Substitutions in a nanobody designed against a DUF2564 family protein

The target was a DUF2564 family protein from Syntrophomonadaceae, or possibly one domain of it.

Target sequence: MTQLDRSGRFLAQAGQSISEALDCAQSAHQSVMQAQIGLTMQEIEYAQNRVHEALLRIYQAQQFVSPENERLSAQLQIEHDRLLQEYQLFK

Starting nanobody, numbered sequentially along the chain: QVQLQESGGGVVGPGGSLRLACAFSGRGVLVLNVAWFRQTPGEERDFVAAIELIKLDTSYGDFVEGRFTITRDNAKNTVNLQMNFLKPEDTADYYCAASDSGGLEGEYEYWGQGTQVTVSS

This is the structural model for those sequences.
């Protein structure tokens, strides 16, 4: 978490981090779907790496979201839960 | 710089339950692991339980024997330790610790001040 200046900069940085986390999660989901179709070692390893990165970014994004933003908090938690299932899929 | 605050300690009879909470925050630091340790006077700290906060992997000390459960509270930056079937041997000061690196077996850099658990008849 970075120090705030005038209110806008922190919020913009937090929003960008959340958007990047959600994009990373979407990319991970796509790679998992490809690995389930192809079943090659390379596809599975790529998917595992994307899922691990997405989990980290979702956790980071959760640190920026106000608990009062119930909709965004729930969205991030849904993604975290889905990514955990995908992480366990290829163990 | 990580701040840790324990709560939930108290006095309970044998076989009872307590829930400990560790509230954490890190300015400029991403907390990755949280653990509970316990200590009785004159003894070394014993490892109780740990949780990795990204994948939610957990580890427990042997003496726990399935009686304690460590979890992350999603709505709060809090890690909880549910303690069931408490025995007099569980009487100790319980400390929360946090790490910003390594895995569950790594060193813990940040420590709370502790909360007392007393199990007595």
């Amino acid at each position: 978490m970075t120090q705030l200046d005038r209110s806008g900069r922190f919020l913009a940085q937090a929003g960008q981090s959340i958007s990047e986390a959600l994009d990373c999660a979407q990319s991970a989901h796509q790679s998992v779907m490809q690995a389930q179709i192809g079943l090659t070692m390379q596809e599975i390893e790529y998917a595992q790496n994307r899922v691990h990165e997405a989990l980290l970014r979702i956790y980071q994004a959760q640190q920026f979201v106000s608990p009062e933003n119930e909709r965004l908090s729930a969205q991030l938690q849904i993604e975290h839960d889905r990514l955990l299932q995908e992480y366990q899929l290829f163990k | 710089q990580v701040q840790l605050q324990e709560s939930g300690g108290g006095v309970v009879g044998p076989g009872g339950s307590l829930r400990l909470a560790c509230a954490f925050s890190g300015r400029g630091v991403l907390v990755l692991n949280v653990a509970w340790f316990r200590q009785t006077p004159g003894e070394e700290r014993d490892f109780v339980a740990a949780i990795e906060l990204i994948k939610l992997d957990t580890s427990y000390g042997d003496f726990v024997e399935g009686r304690f459960t460590i979890t992350r509270d999603n709505a709060k930056n809090t890690v909880n330790l549910q303690m069931n079937f408490l025995k007099p041997e569980d009487t100790a000061d319980y400390y929360c610790a946090a790490s910003d690196s390594g895995g569950l077996e790594g060193e813990y850099e940040y420590w709370g001040q502790g909360t007392q658990v007393t199990v007595s008849s």

However plausible they seem, the structures and binding effects described here were computed, not measured.

Trial 1. The predicted effect of L32Y on affinity was a decline from the parent sequence, here the starting design. Binder L32, in CDR1, only grazed target Y59, and with tyrosine in its place the complex could not be modelled reliably. The larger, stiffer ring may have been hard to accommodate among the surrounding residues of this design. The substitution was dropped.

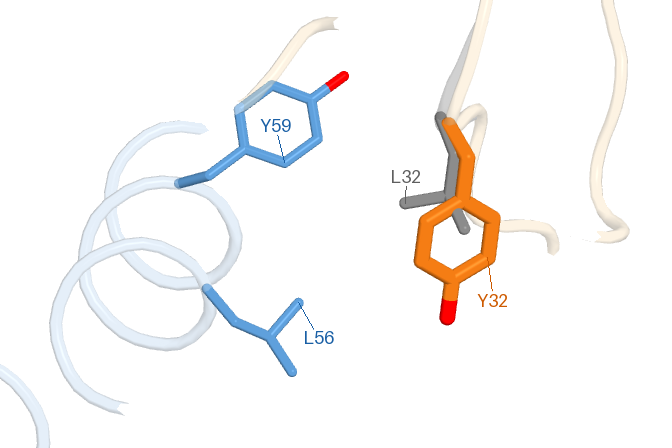
L32Y near target L56 and Y59, with the variant laid onto the earlier pose, the old side chain in gray, the new one in orange and target residues in blue. In every panel, a dashed line is a polar contact in that particular model; only those that persist from model to model count as bonds in the text.

Trial 2. For the binder carrying V31P, predicted association was disfavored relative to the parent sequence. V31, in CDR1, had made a backbone hydrogen bond to target Y59, and the variant had no dependable placement on the target. Proline lacks an amide hydrogen and restricts the backbone, so it may have disturbed that bond or the loop shape supporting it. Valine stayed.

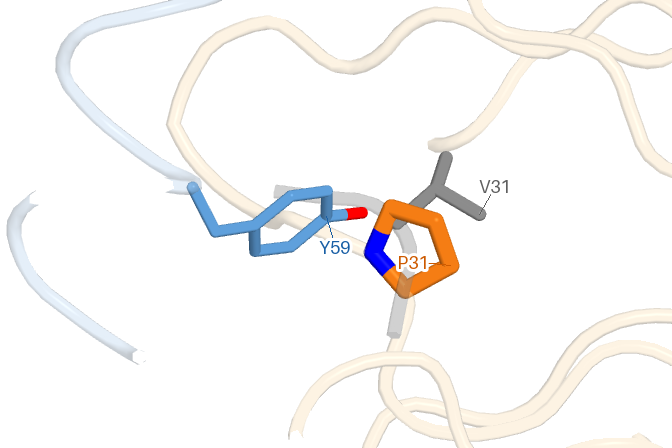
V31P beside target Y59.

Trial 3. Once L30I was introduced, the nanobody was predicted to bind more weakly. Binder L30, in CDR1, had rested against Y59, Q60 and Q63 on a target helix, whereas the variant's position was too uncertain to assign contacts. Isoleucine is the same size as leucine but branches closer to the backbone, a shape that may have suited this version of the loop poorly. The parent sequence was unchanged.

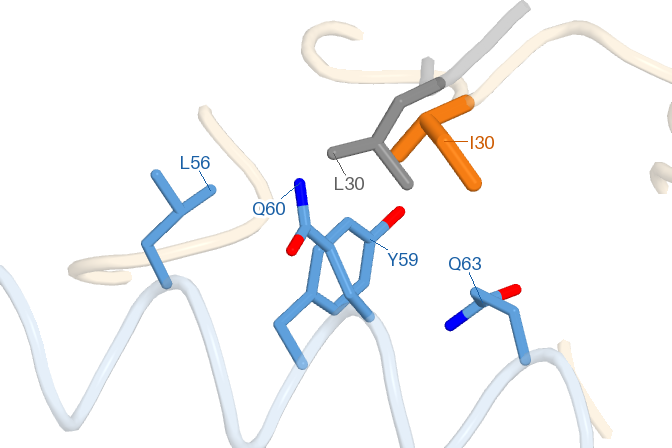
L30I with target L56, Y59, Q60 and Q63.

Trial 4. K55F brought a predicted gain in affinity over the parent sequence. In CDR2, the lysine had lain against target Y87, and the phenylalanine kept that contact while also reaching target H52 and L55. A flat, nonpolar ring probably suited these aromatic and aliphatic neighbors better than a flexible, charged chain. Nearby, binder D57 gained a hydrogen bond to target Y87 and a salt bridge with target K91, so part of the benefit may have been indirect. The K55F variant became the parent sequence.

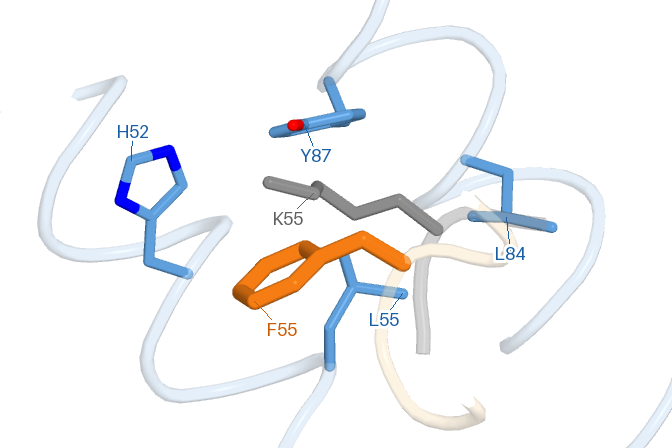
K55F with target H52, L55, L84 and Y87.

Trial 5. With L56M, modelled association was on par with the parent sequence. The leucine at this CDR2 position had contacted target H80 and L84, and methionine did the same. The site appeared to accept either a branched or an unbranched hydrophobic side chain of about this size. The substitution was not carried forward.

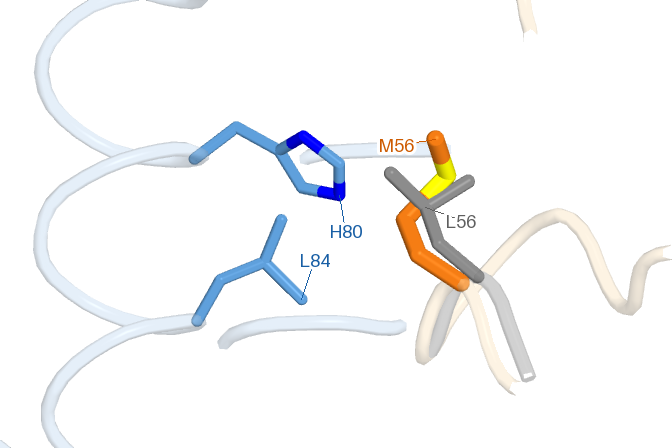
L56M beside target H80 and L84.

Trial 6. When L30I was introduced into the parent sequence that carried F55, the expected result was a weaker binder. This time the contacts could be compared: leucine had touched target Y59, Q60 and Q63, while isoleucine kept Y59 and Q63 but lost Q60. In this setting, the shifted branch seemed to cover the helix less fully. Leucine was retained.

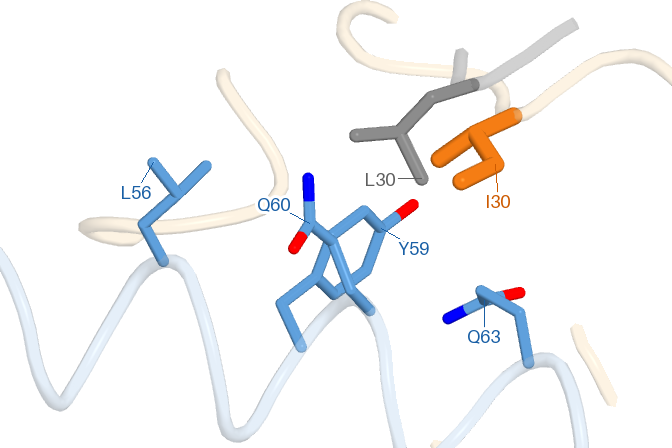
L30I in the F55 background, with target L56, Y59, Q60 and Q63.

Trial 7. V29L produced a large predicted decline in affinity from the parent sequence. Binder V29, in CDR1, had no persistent contact with the target, yet the leucine variant could not be placed with any certainty. The contacts did not explain this, although valine may have helped shape the loop that presented its neighbors to the target. The substitution was rejected.

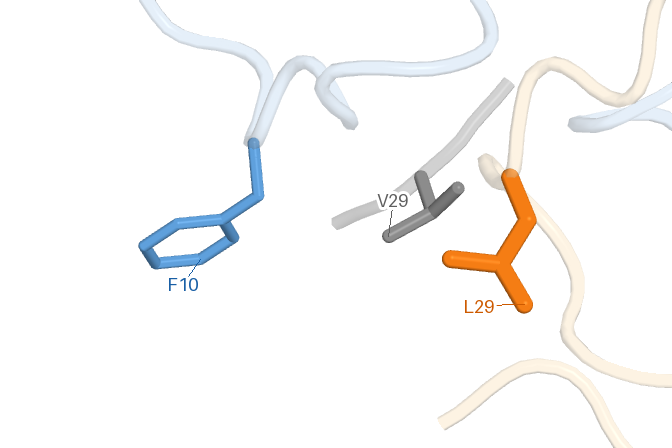
V29L with target F10.

Trial 8. For the binder carrying L30I+L32Y+L56M, predicted association was favored over the parent sequence. The nanobody shifted on the target. In CDR1, I30 kept leucine's contacts with target Y59, Q60 and Q63 and added target F10, while Y32 settled against target Y59, which L32 had only brushed. In CDR2, M56 held target L84 but no longer touched H80, and framework residue R72 lost its contact with target Y59. No single substitution could take the credit. Tried separately, L30I and L32Y had been unfavorable and L56M neutral, though L32Y had been tried only before F55 was present. The new pose may have let these side chains fit together in a way the old one did not. All three entered the parent sequence.

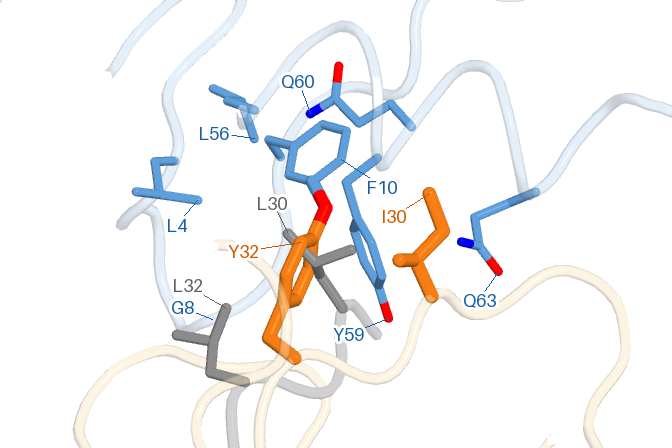
L30I and L32Y with target F10, L56, Y59, Q60 and Q63.

Trial 9. Once Y32N+F55K+D100G was introduced, the nanobody became a much weaker binder by prediction. Binder Y32 had lain against target Y59, and binder F55 against target H52, L55 and Y87, while D100 in CDR3 had no lasting contact. The variant yielded no trustworthy model of the complex. Losing an aromatic ring from both CDR1 and CDR2 was a likely cause, consistent with the earlier advantage of F55 over lysine, but the effects could not be separated from each other or from the glycine. None was kept.

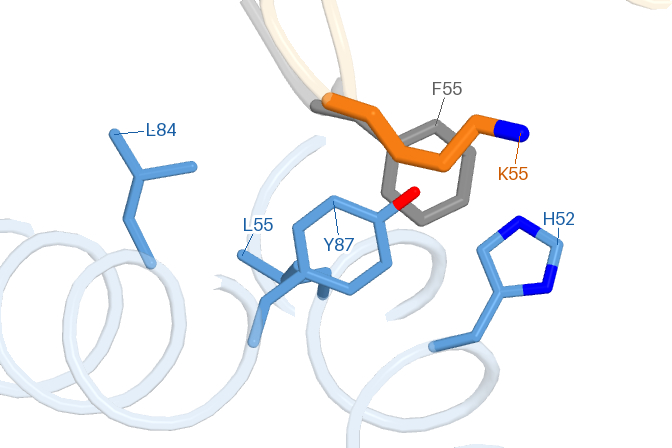
F55K with target H52, L55, L84 and Y87.

Trial 10. The computed effect of Y32W on affinity was a steep decline from the parent sequence. Tyrosine had fitted against target Y59, but with tryptophan the binder's placement became uncertain. Being aromatic was evidently not enough at this CDR1 position. The broader indole may have exceeded the available space, and it also lacked tyrosine's hydroxyl group. Y32 remained.

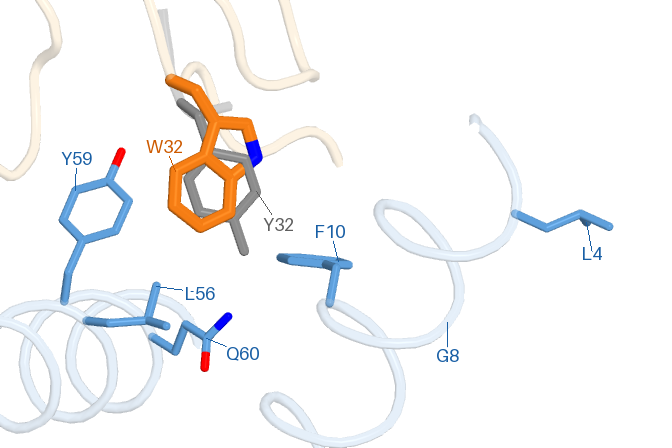
Y32W with target F10, L56, Y59 and Q60.

Trial 11. With V31W, modelled association was strongly disfavored relative to the parent sequence. Binder V31 still made its backbone hydrogen bond to target Y59, and the tryptophan variant gave no reliable arrangement in which to look for that bond. Taken with the proline result, this suggested that the local geometry of CDR1 was easily upset, whether by bulk or by a constrained backbone. Valine was kept.

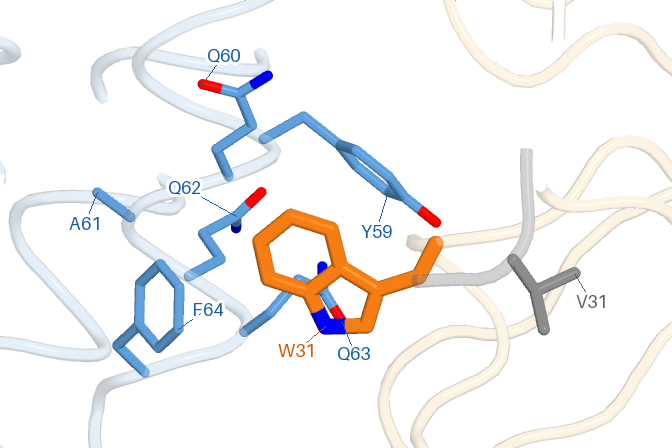
V31W beside target Y59 through F64, with the variant laid onto the earlier pose.

Trial 12. Introducing I54V made the nanobody a tighter predicted binder. Like the isoleucine before it, this CDR2 valine nestled against target L55, L56 and Y59 and made a backbone hydrogen bond to target H80. The pose shifted, but the residue's partners were the same, so the contacts alone did not account for the gain. Valine keeps the branch near the backbone and is one carbon smaller, which may have let the loop seat more comfortably. This variant became the parent sequence.

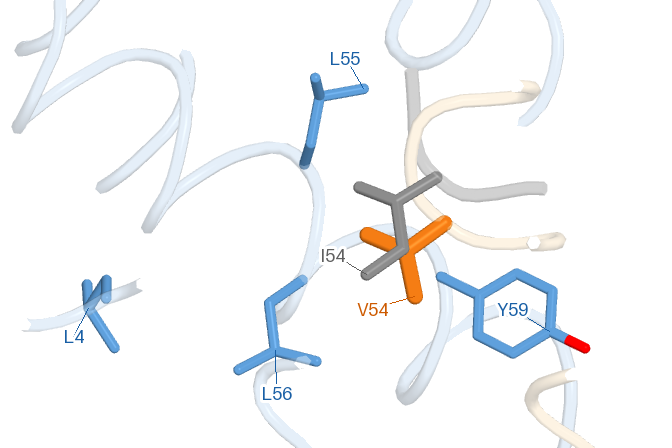
I54V with target L4, L55, L56 and Y59.

Trial 13. N33V gave no clear departure from the parent sequence in predicted affinity. Neither asparagine nor valine at this CDR1 position engaged the target consistently. Exchanging a polar side chain for a nonpolar one probably mattered little because neither had a steady partner across the interface. The substitution was not adopted.

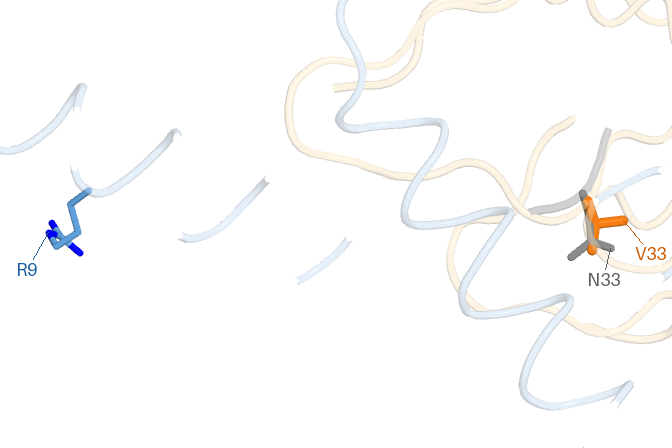
N33V with target R9.

Trial 14. For the binder carrying L104Y, computed association was about level with the parent sequence. Binder L104, in CDR3, had no stable contact with the target, and tyrosine formed none either, although the pose moved. The added ring and hydroxyl apparently found nothing to hold. Leucine stayed.

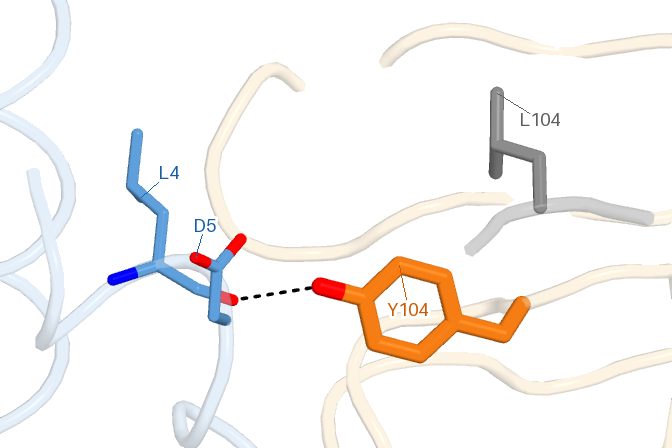
L104Y with target L4 and D5, with the old binder laid onto the new pose.

Trial 15. Once L104V was introduced, the nanobody was predicted to be neither a tighter nor a weaker binder. The pose moved again, and valine, like leucine, made no sustained contact with the target. With both a larger and a smaller side chain tolerated, this CDR3 position seemed to contribute little directly. The parent sequence stood.

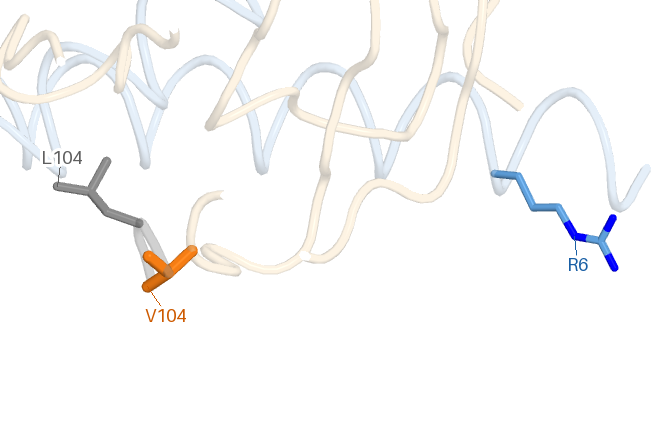
L104V with target R6.

Trial 16. The predicted effect of I30L+G103S+L104G on affinity was a decline from the parent sequence. In the parent's pose, binder I30 lay against target Y59, Q60, Q63 and F64. The variant shifted, and leucine kept only Q60 and Q63, losing the aromatic partners. CDR3 positions 103 and 104 had no steady target contact before or after. The losses at position 30 offered the most direct explanation, but an effect of the serine or glycine on loop flexibility could not be excluded. The substitutions were discarded.

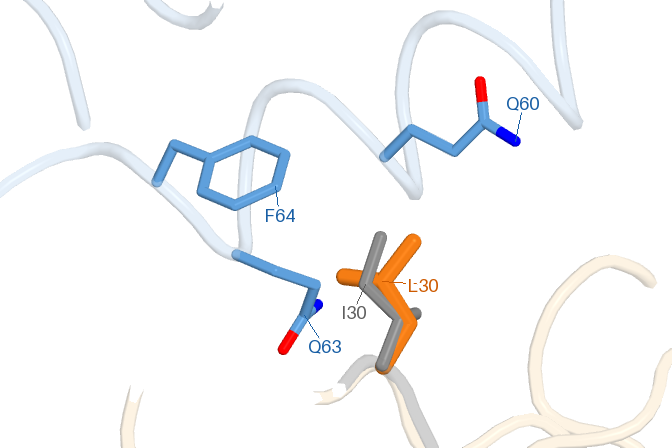
I30L with target Q60, Q63 and F64, with the old binder laid onto the new pose.

The best design overall was the one from trial 12, which carried L30I+L32Y+I54V+K55F+L56M. It was predicted to bind far better than the starting nanobody, and its interface was modelled with confidence.

Final sequence: QVQLQESGGGVVGPGGSLRLACAFSGRGVIVYNVAWFRQTPGEERDFVAAIELVFMDTSYGDFVEGRFTITRDNAKNTVNLQMNFLKPEDTADYYCAASDSGGLEGEYEYWGQGTQVTVSS

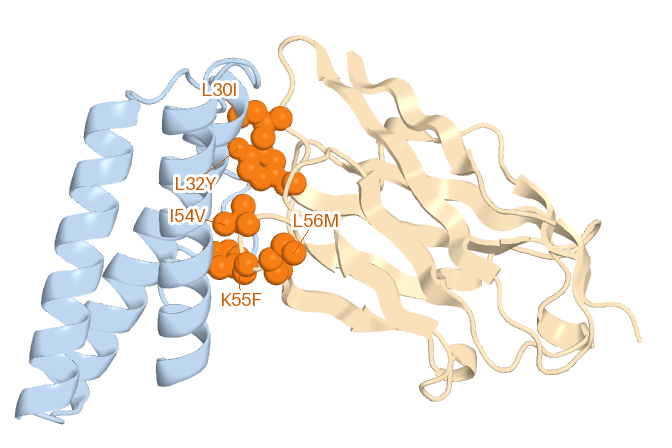
The whole final complex, with the target in pale blue, the binder in pale orange and the side chains that differ from the start as orange spheres.

The predictions favored a binder that gripped the target's helices through CDR1 and CDR2, with target Y59 at the center, contacted by binder I30, V31, Y32, L53 and V54. In CDR1, they favored isoleucine at 30, against target Y59, Q60, Q63 and F64, and tyrosine at 32, which in the final model also hydrogen-bonded to target Q60. These helped only when introduced together and alongside M56. Valine was preferred at 31, where the backbone bonded to target Y59.

In CDR2, the predictions favored a small branched hydrophobic residue at 54, against target L55, L56 and Y59, with its backbone bonded to target H80. They also favored an aromatic ring at 55 for target H52, L55 and Y87, and accepted a medium-sized hydrophobic side chain at 56 for target L84. The acidic binder residue D57 complemented target Y87 and K91, though it was never varied.

The changes to avoid, by these predictions, were leucine at binder position 29, proline or tryptophan at 31, tryptophan at 32, and a combination that stripped the rings from 32 and 55. Single substitutions at 33 and 104, which made no steady contact with the target, offered no predicted gain.